Engineer: An arginine on a strand, met by both a loop and a helix of our minibinder, marks this site on an HxlR family transcriptional regulator from Bacteroidota.

The target is: MSKVKVSSTNFANKRALSDECSEVYAANIIGGQWSLAIVSWLINGKLRFGQLKKLMPGITERMLTLQLRKLEENHIVTRTVYAEIPPRVEYELTPIGYDLKPIIKHLEIWGDKHKNLSATPTSL

The starting binder is: PRWSRGERIVKNSPYRPPSPELVREFAAYLRENPQSPGERQDIIDDFAMAHVFEAADAVRRELAR

Backbone model:
Amino acid sequence: MSKVKVSSTNFANKRALSDECSEVYAANIIGGQWSLAIVSWLINGKLRFGQLKKLMPGITERMLTLQLRKLEENHIVTRTVYAEIPPRVEYELTPIGYDLKPIIKHLEIWGDKHKNLSATPTSL
Amino acid sequence: PRWSRGERIVKNSPYRPPSPELVREFAAYLRENPQSPGERQDIIDDFAMAHVFEAADAVRRELAR
Repeated sequence: MSKVKVSSTNFANKRALSDECSEVYAANIIGGQWSLAIVSWLINGKLRFGQLKKLMPGITERMLTLQLRKLEENHIVTRTVYAEIPPRVEYELTPIGYDLKPIIKHLEIWGDKHKNLSATPTSL
Repeated sequence: PRWSRGERIVKNSPYRPPSPELVREFAAYLRENPQSPGERQDIIDDFAMAHVFEAADAVRRELAR
């Protein structure tokens, strides 16, 4: 019986699991506090980079840039450049991005329930 | 210059470094058009988001000359 060499990378392993499980596929796109926070703020309309940064204390400029690029590449967010003087750049959700609204609401409900369990007297 | 003409709207434009000439022109614009430090930061950030993240530092270096 020959030994199987493991030559896969973390990226290759993630994609294989993504192909088999739609929830894992979705989590790879929208997972993490910053991606969900960005989508949540954009539900209410278009925002500039500086506005998003102010709404999310603790995010670095580099991290916000990377998260916005990820969301843009995955068709969740549209980046619009107004080539006026000075240039202005705005971000907004795509129609597919707006489909996340009820999903985020259910995550909020579930998260609130879980927080209440963690605050029960037995956790003191 | 093209900055003073009508607005162009571009969605999901490619991320490309600005030319050194464009960086110099943009820095000259900022020098010639007073703005608050917060407004300047927002304008520089938007210039970077239209091009590449590193363009913000390029503009700041040009302003320091």

Analyst: Every structure and outcome here is computed, and none is measured. Each round mutates the best binder so far, the parent, and is compared with it.

Engineer: What does D to I at position 46 do?

Analyst: It is predicted to be severely damaging. D46, on the binder's second helix, forms a salt bridge with target R48, lies against R88 and V89, and hydrogen-bonds to the V89 backbone. Isoleucine can make neither polar link, and no reliable binding pose emerges.

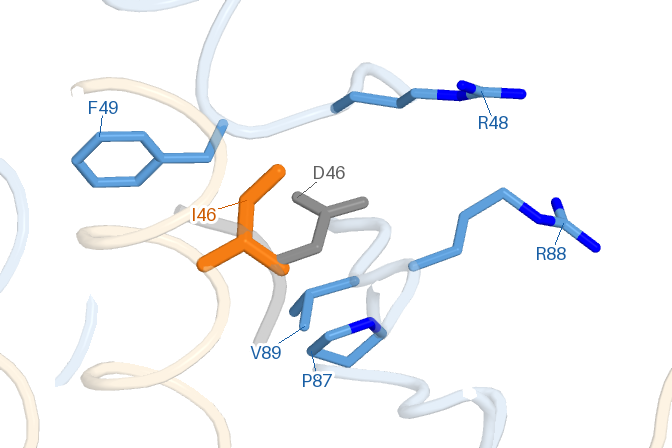
D to I at position 46, with the old side chain gray, the new one orange, and target residues including R48 and V89 blue. Each close-up shows one of several predicted models, with close polar atoms joined by dashes; the text goes by what most predictions agree on, which may be fewer bonds.

Engineer: And D to K at position 46?

Analyst: Predicted affinity decreases sharply, with no dependable pose. Lysine would bring a positive charge toward target R48, probably replacing attraction with repulsion.

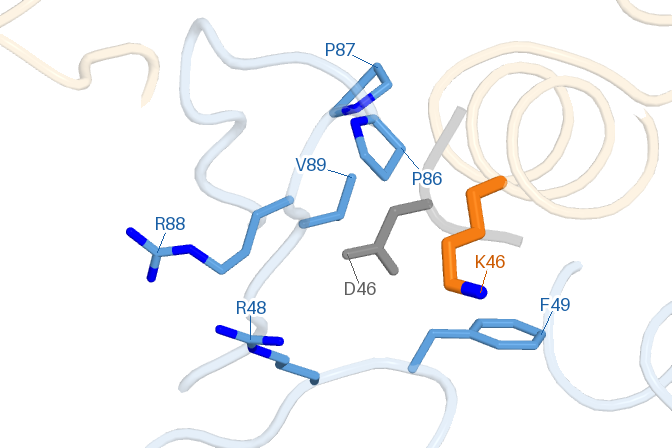
D to K at position 46, with target R48, R88 and V89.

Engineer: What about M to Y at position 49?

Analyst: That is expected to be a much weaker binder. Binder M49, also on the second helix, nestles against target F49 and V89 while its backbone hydrogen-bonds to R79. The variant's placement is uncertain, but a rigid ring may not fit where flexible methionine does.

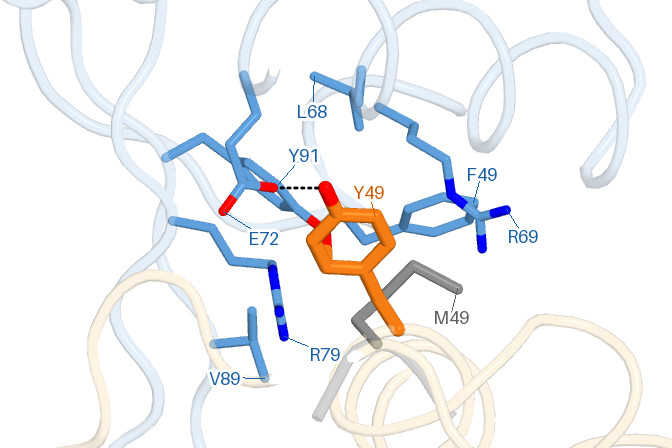
M to Y at position 49, with target F49, R79 and V89.

Engineer: Suppose we combine N to Y at position 12, Y to Q at position 15 and V to D at position 52.

Analyst: The modelled interaction gets far weaker, leaving no trustworthy pose. All are loop positions. In the parent, N12 hydrogen-bonds to the target's R79 backbone, Y15 hydrogen-bonds to target E72 and R79, and V52 only grazes target R69. Disrupting those bonds is a plausible cause, but no single mutation can be blamed.

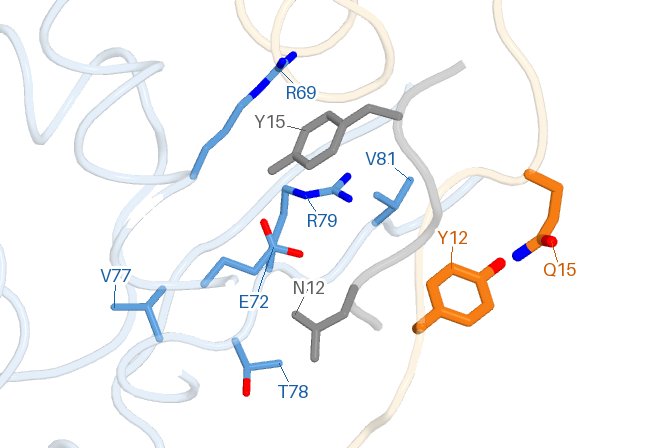
N to Y at position 12 and Y to Q at position 15, laid onto the parent's pose beside target E72 and R79.

Engineer: How does F to P at position 53 fare?

Analyst: It is predicted to be advantageous and becomes the parent. On the binder's third helix, F53 rests against target E61, R62 and T65. Proline keeps only T65, and binder K11 loses touch with target T80. These contacts don't explain the gain.

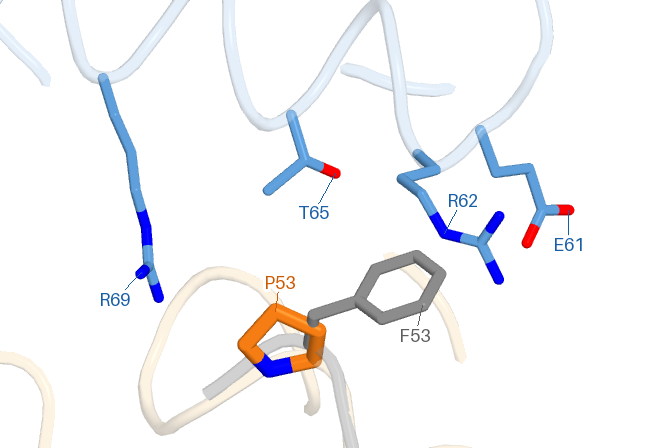
F to P at position 53, with target E61, R62 and T65.

Engineer: What about F to M at position 47, M to I at position 49 and A to M at position 50 together?

Analyst: Predicted affinity decreases greatly, and the binder cannot be placed with confidence. The original side chains form a nonpolar face over target P87, F49, V89 and V81. The replacements are nonpolar too, so shape probably matters, though their effects can't be separated.

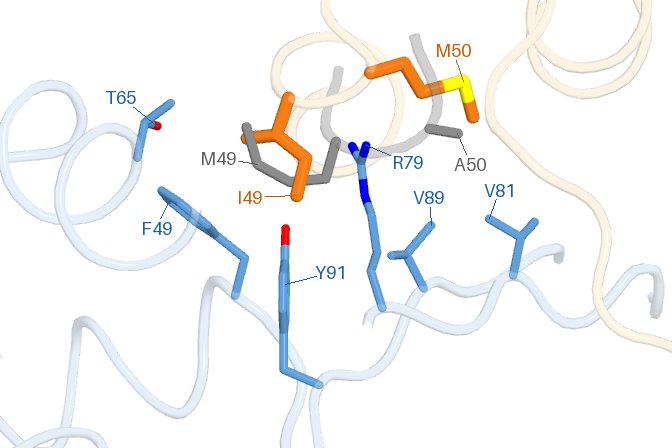
M to I at position 49 and A to M at position 50, with target F49, V81 and V89.

Engineer: And Y to R at position 15?

Analyst: The modelled interaction gets weaker. Arginine gains a salt bridge with target E72 but gives up tyrosine's hydrogen bond to R79, and binder S13 also loses a bond to that residue. Its positive charge sits near target R69 and R79, which likely outweighs the new attraction.

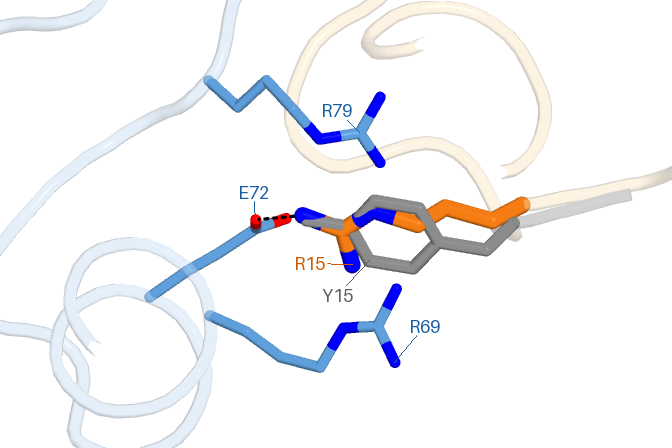
Y to R at position 15, with target R69, E72 and R79.

Engineer: Take N to L at position 12, P to F at position 17 and I to A at position 43.

Analyst: The combination is predicted to be highly damaging, with no credible pose. Leucine lacks the amide that bonds to the target's R79 backbone, and alanine shortens a side chain that touches target P86. Binder P17 has no steady contact but may shape its loop. Any of them could contribute.

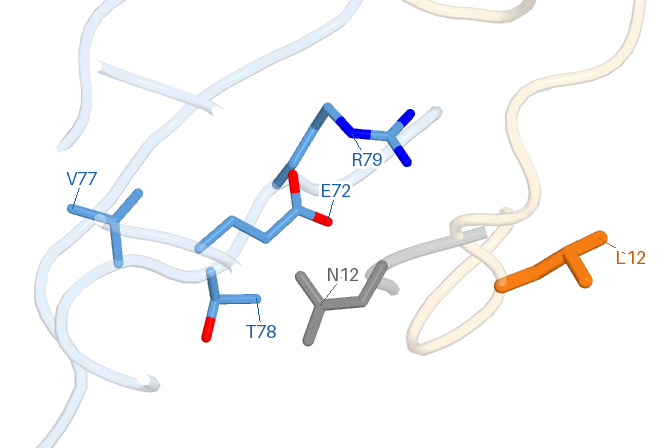
N to L at position 12, laid onto the parent's pose beside target E72, T78 and R79.

Engineer: What happens with S to P at position 13?

Analyst: Predicted affinity increases, and this mutation is carried forward. The loop keeps its backbone hydrogen bond to target R79 and trades serine's side-chain bond for packing against R79 and V81. Binder Y15 also gains packing against target E72. Proline's ring may both fill space and steady the loop.

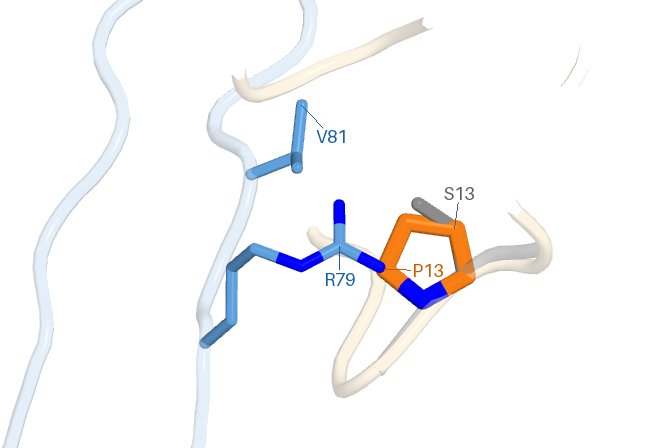
S to P at position 13, with target R79 and V81.

Engineer: How about F to R at position 47?

Analyst: A far weaker binder is expected. Phenylalanine lies against target P87. Arginine keeps that contact and adds others, including a salt bridge to E84 and a hydrogen bond to the P86 backbone. However, binder I43, D45 and D46 lose their packing against target P86, F49 and R88, respectively. Accommodating the charge may unseat the helix.

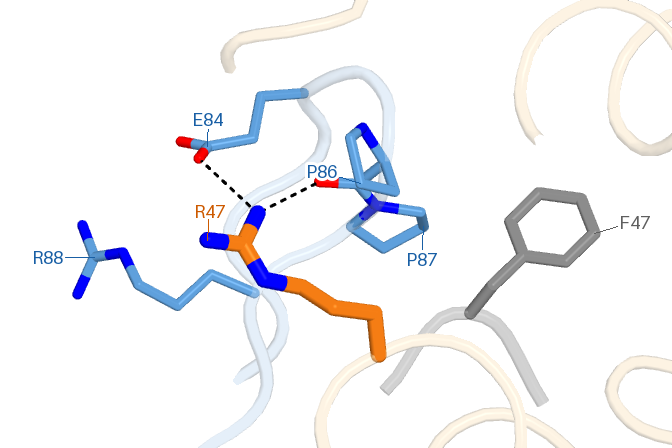
F to R at position 47, with target E84, P86 and P87.

Engineer: Consider V to M at position 10, D to W at position 42 and D to V at position 46.

Analyst: Together they are predicted to be very damaging, and the pose is unresolved. In the parent, V10 pairs backbones with target V81, while D42 and D46 form salt bridges with target K54 and R48. Earlier rounds suggest that losing D46 could suffice, but this one doesn't isolate it.

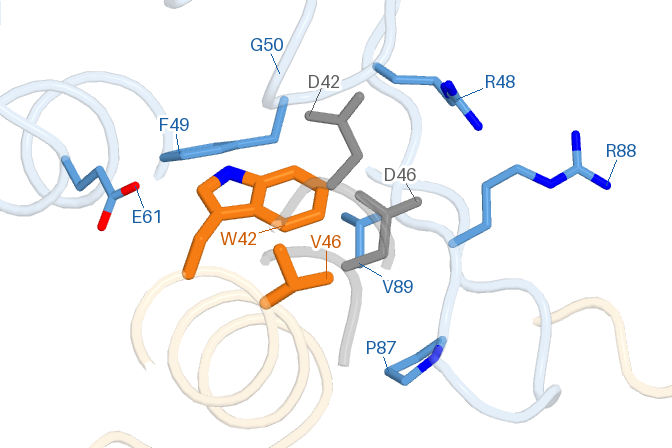
D to V at position 46 and D to W at position 42, with target R48, F49 and V89.

Engineer: And D to W at position 46 alone?

Analyst: The modelled interaction gets much weaker, again without a reliable pose. Branched, positive and aromatic replacements all fare badly, suggesting that target R48 and the V89 backbone call for a small, negative partner.

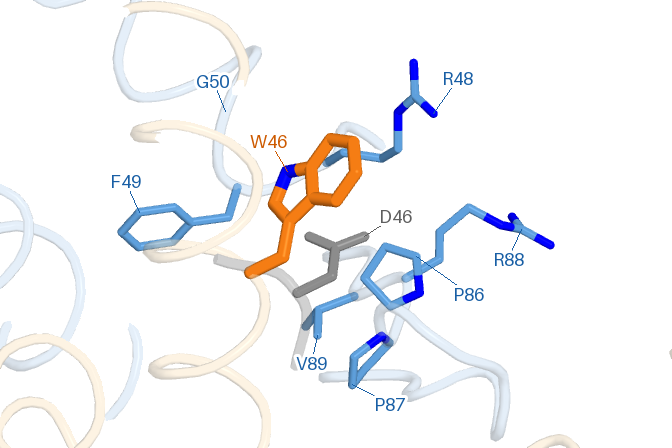
D to W at position 46, with target R48, R88 and V89.

Engineer: What does D to L at position 45 do?

Analyst: It is predicted to be tolerated, with little change, so the parent stays. Leucine still touches target F49 and replaces a like-charge approach to E61 with packing, but forfeits a salt bridge to target K53. Elsewhere, binder R60 pairs with target E61, and binder Y15 loses packing against target E72. The gains and losses may cancel.

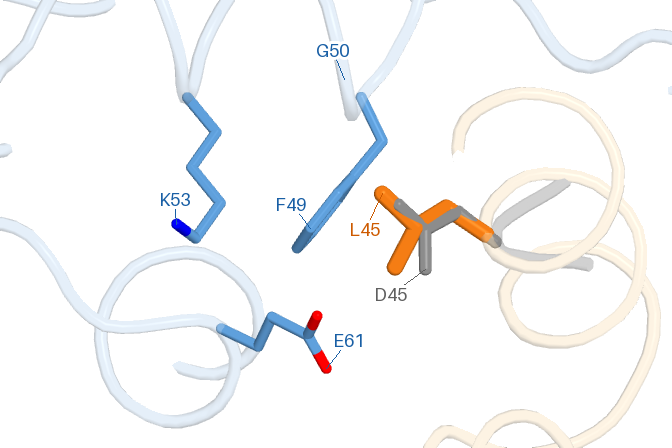
D to L at position 45, with target F49, K53 and E61.

Engineer: And K to R at position 11?

Analyst: Predicted affinity is essentially unchanged, and lysine stays. This strand position touches target T78, and arginine reaches T80 too, without evident benefit.

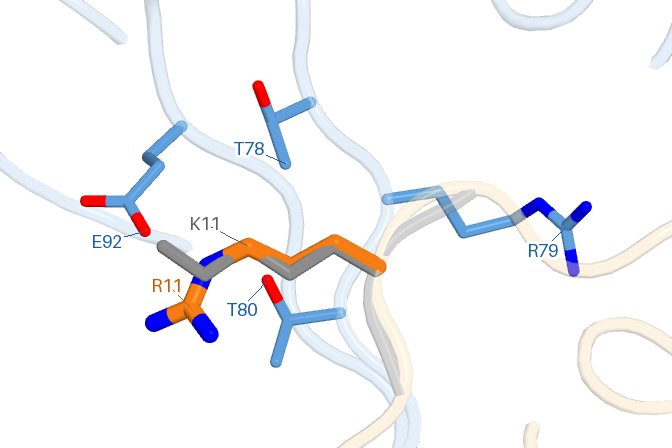
K to R at position 11, with target T78 and T80.

Engineer: What about F to L at position 26, Y to W at position 29 and D to L at position 45?

Analyst: This is expected to be a stronger binder and becomes the parent. On the first helix, L26 keeps target P86 and P87 and adds I85, while W29 covers I85 and P86 as tyrosine does. Binder L45 meets target F49, and binder Q41 gains a hydrogen bond to target E61. Since L45 alone is neutral, the first-helix pair may improve the fit, but the credit belongs to the set.

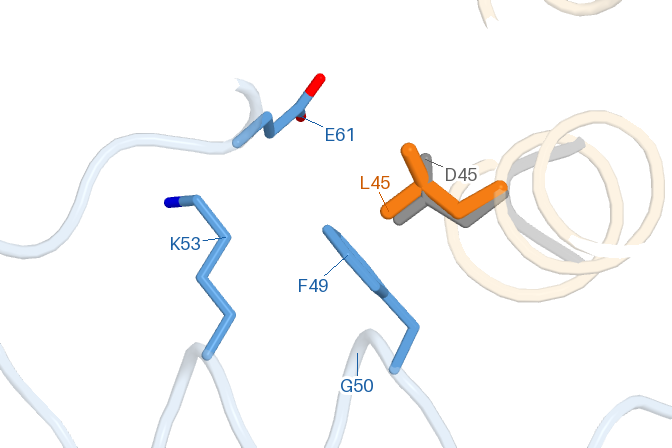
D to L at position 45, with target F49, G50, K53 and E61.

Engineer: How does W to M at position 29 compare?

Analyst: Predicted affinity decreases steeply. Methionine touches target P86 and P87 but leaves I85, as does binder L26. New contacts elsewhere, with target T65 and E61, don't compensate. A broad aromatic ring seems to cover this target loop better.

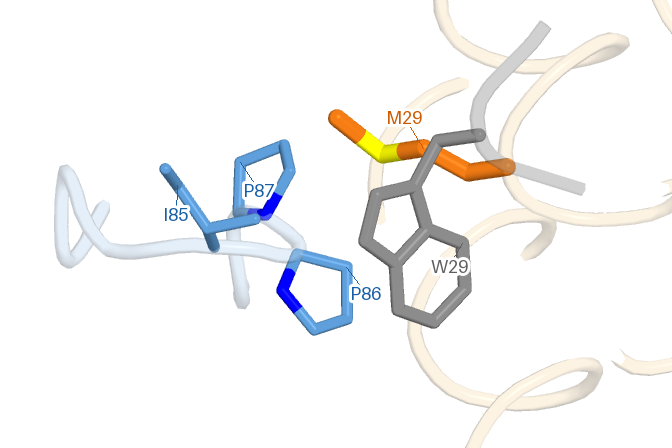
W to M at position 29, with target I85, P86 and P87.

Engineer: And P to D at position 13?

Analyst: That is predicted to be damaging. The backbone hydrogen bond to target R79 survives, but packing against R79 and V81 disappears, and no salt bridge replaces it. Proline's shape appears more useful here than an opposite charge.

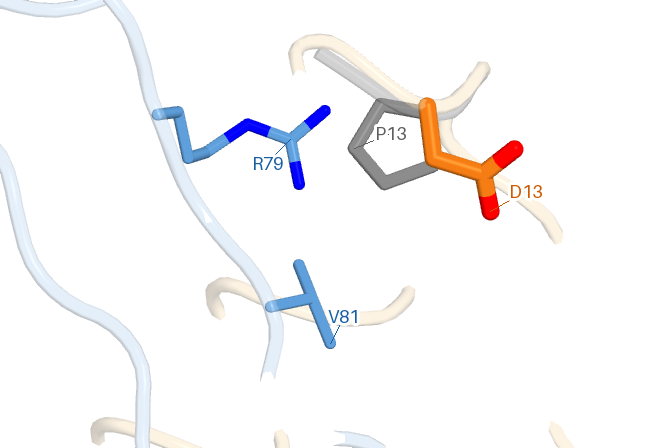
P to D at position 13, with target R79 and V81.

Engineer: Which design ranks highest overall?

Analyst: The one carrying P13, L26, W29, L45 and P53, which is expected to be a much stronger binder than the start.

Its sequence is: PRWSRGERIVKNPPYRPPSPELVRELAAWLRENPQSPGERQDIILDFAMAHVPEAADAVRRELAR

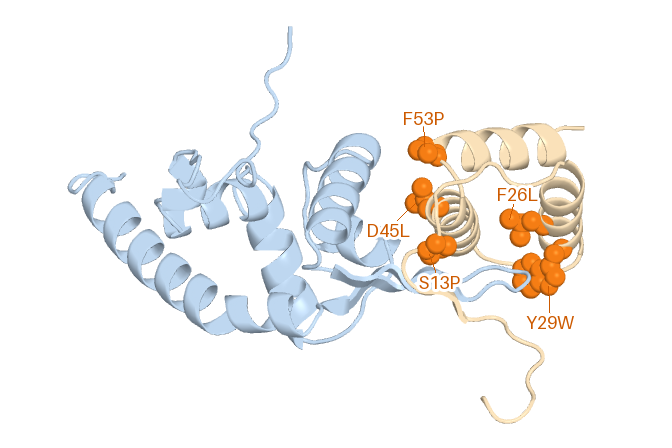
The final complex, with the target pale blue, the binder pale orange and side chains that differ from the start as orange spheres.

Engineer: So what does this target want from a binder?

Analyst: Along target R79 to A83, the predictions favor backbone pairing through binder positions 8, 10 and 12. Around target R79, they favor proline at binder position 13 and a hydrogen-bonding tyrosine at 15. The target's I85, P86 and P87 loop suits nonpolar cover from binder L26, I43 and aromatic rings at 29 and 47. Aspartate at 46 serves target R48 and the V89 backbone, while flexible methionine at 49 fits against target F49 and V89.

Binder positions 11 and 45 allow some latitude, and proline is preferred to phenylalanine at 53. The predictions argue against replacing D46, or placing arginine at 15 or 47, aspartate at 13, methionine at 29 or tyrosine at 49.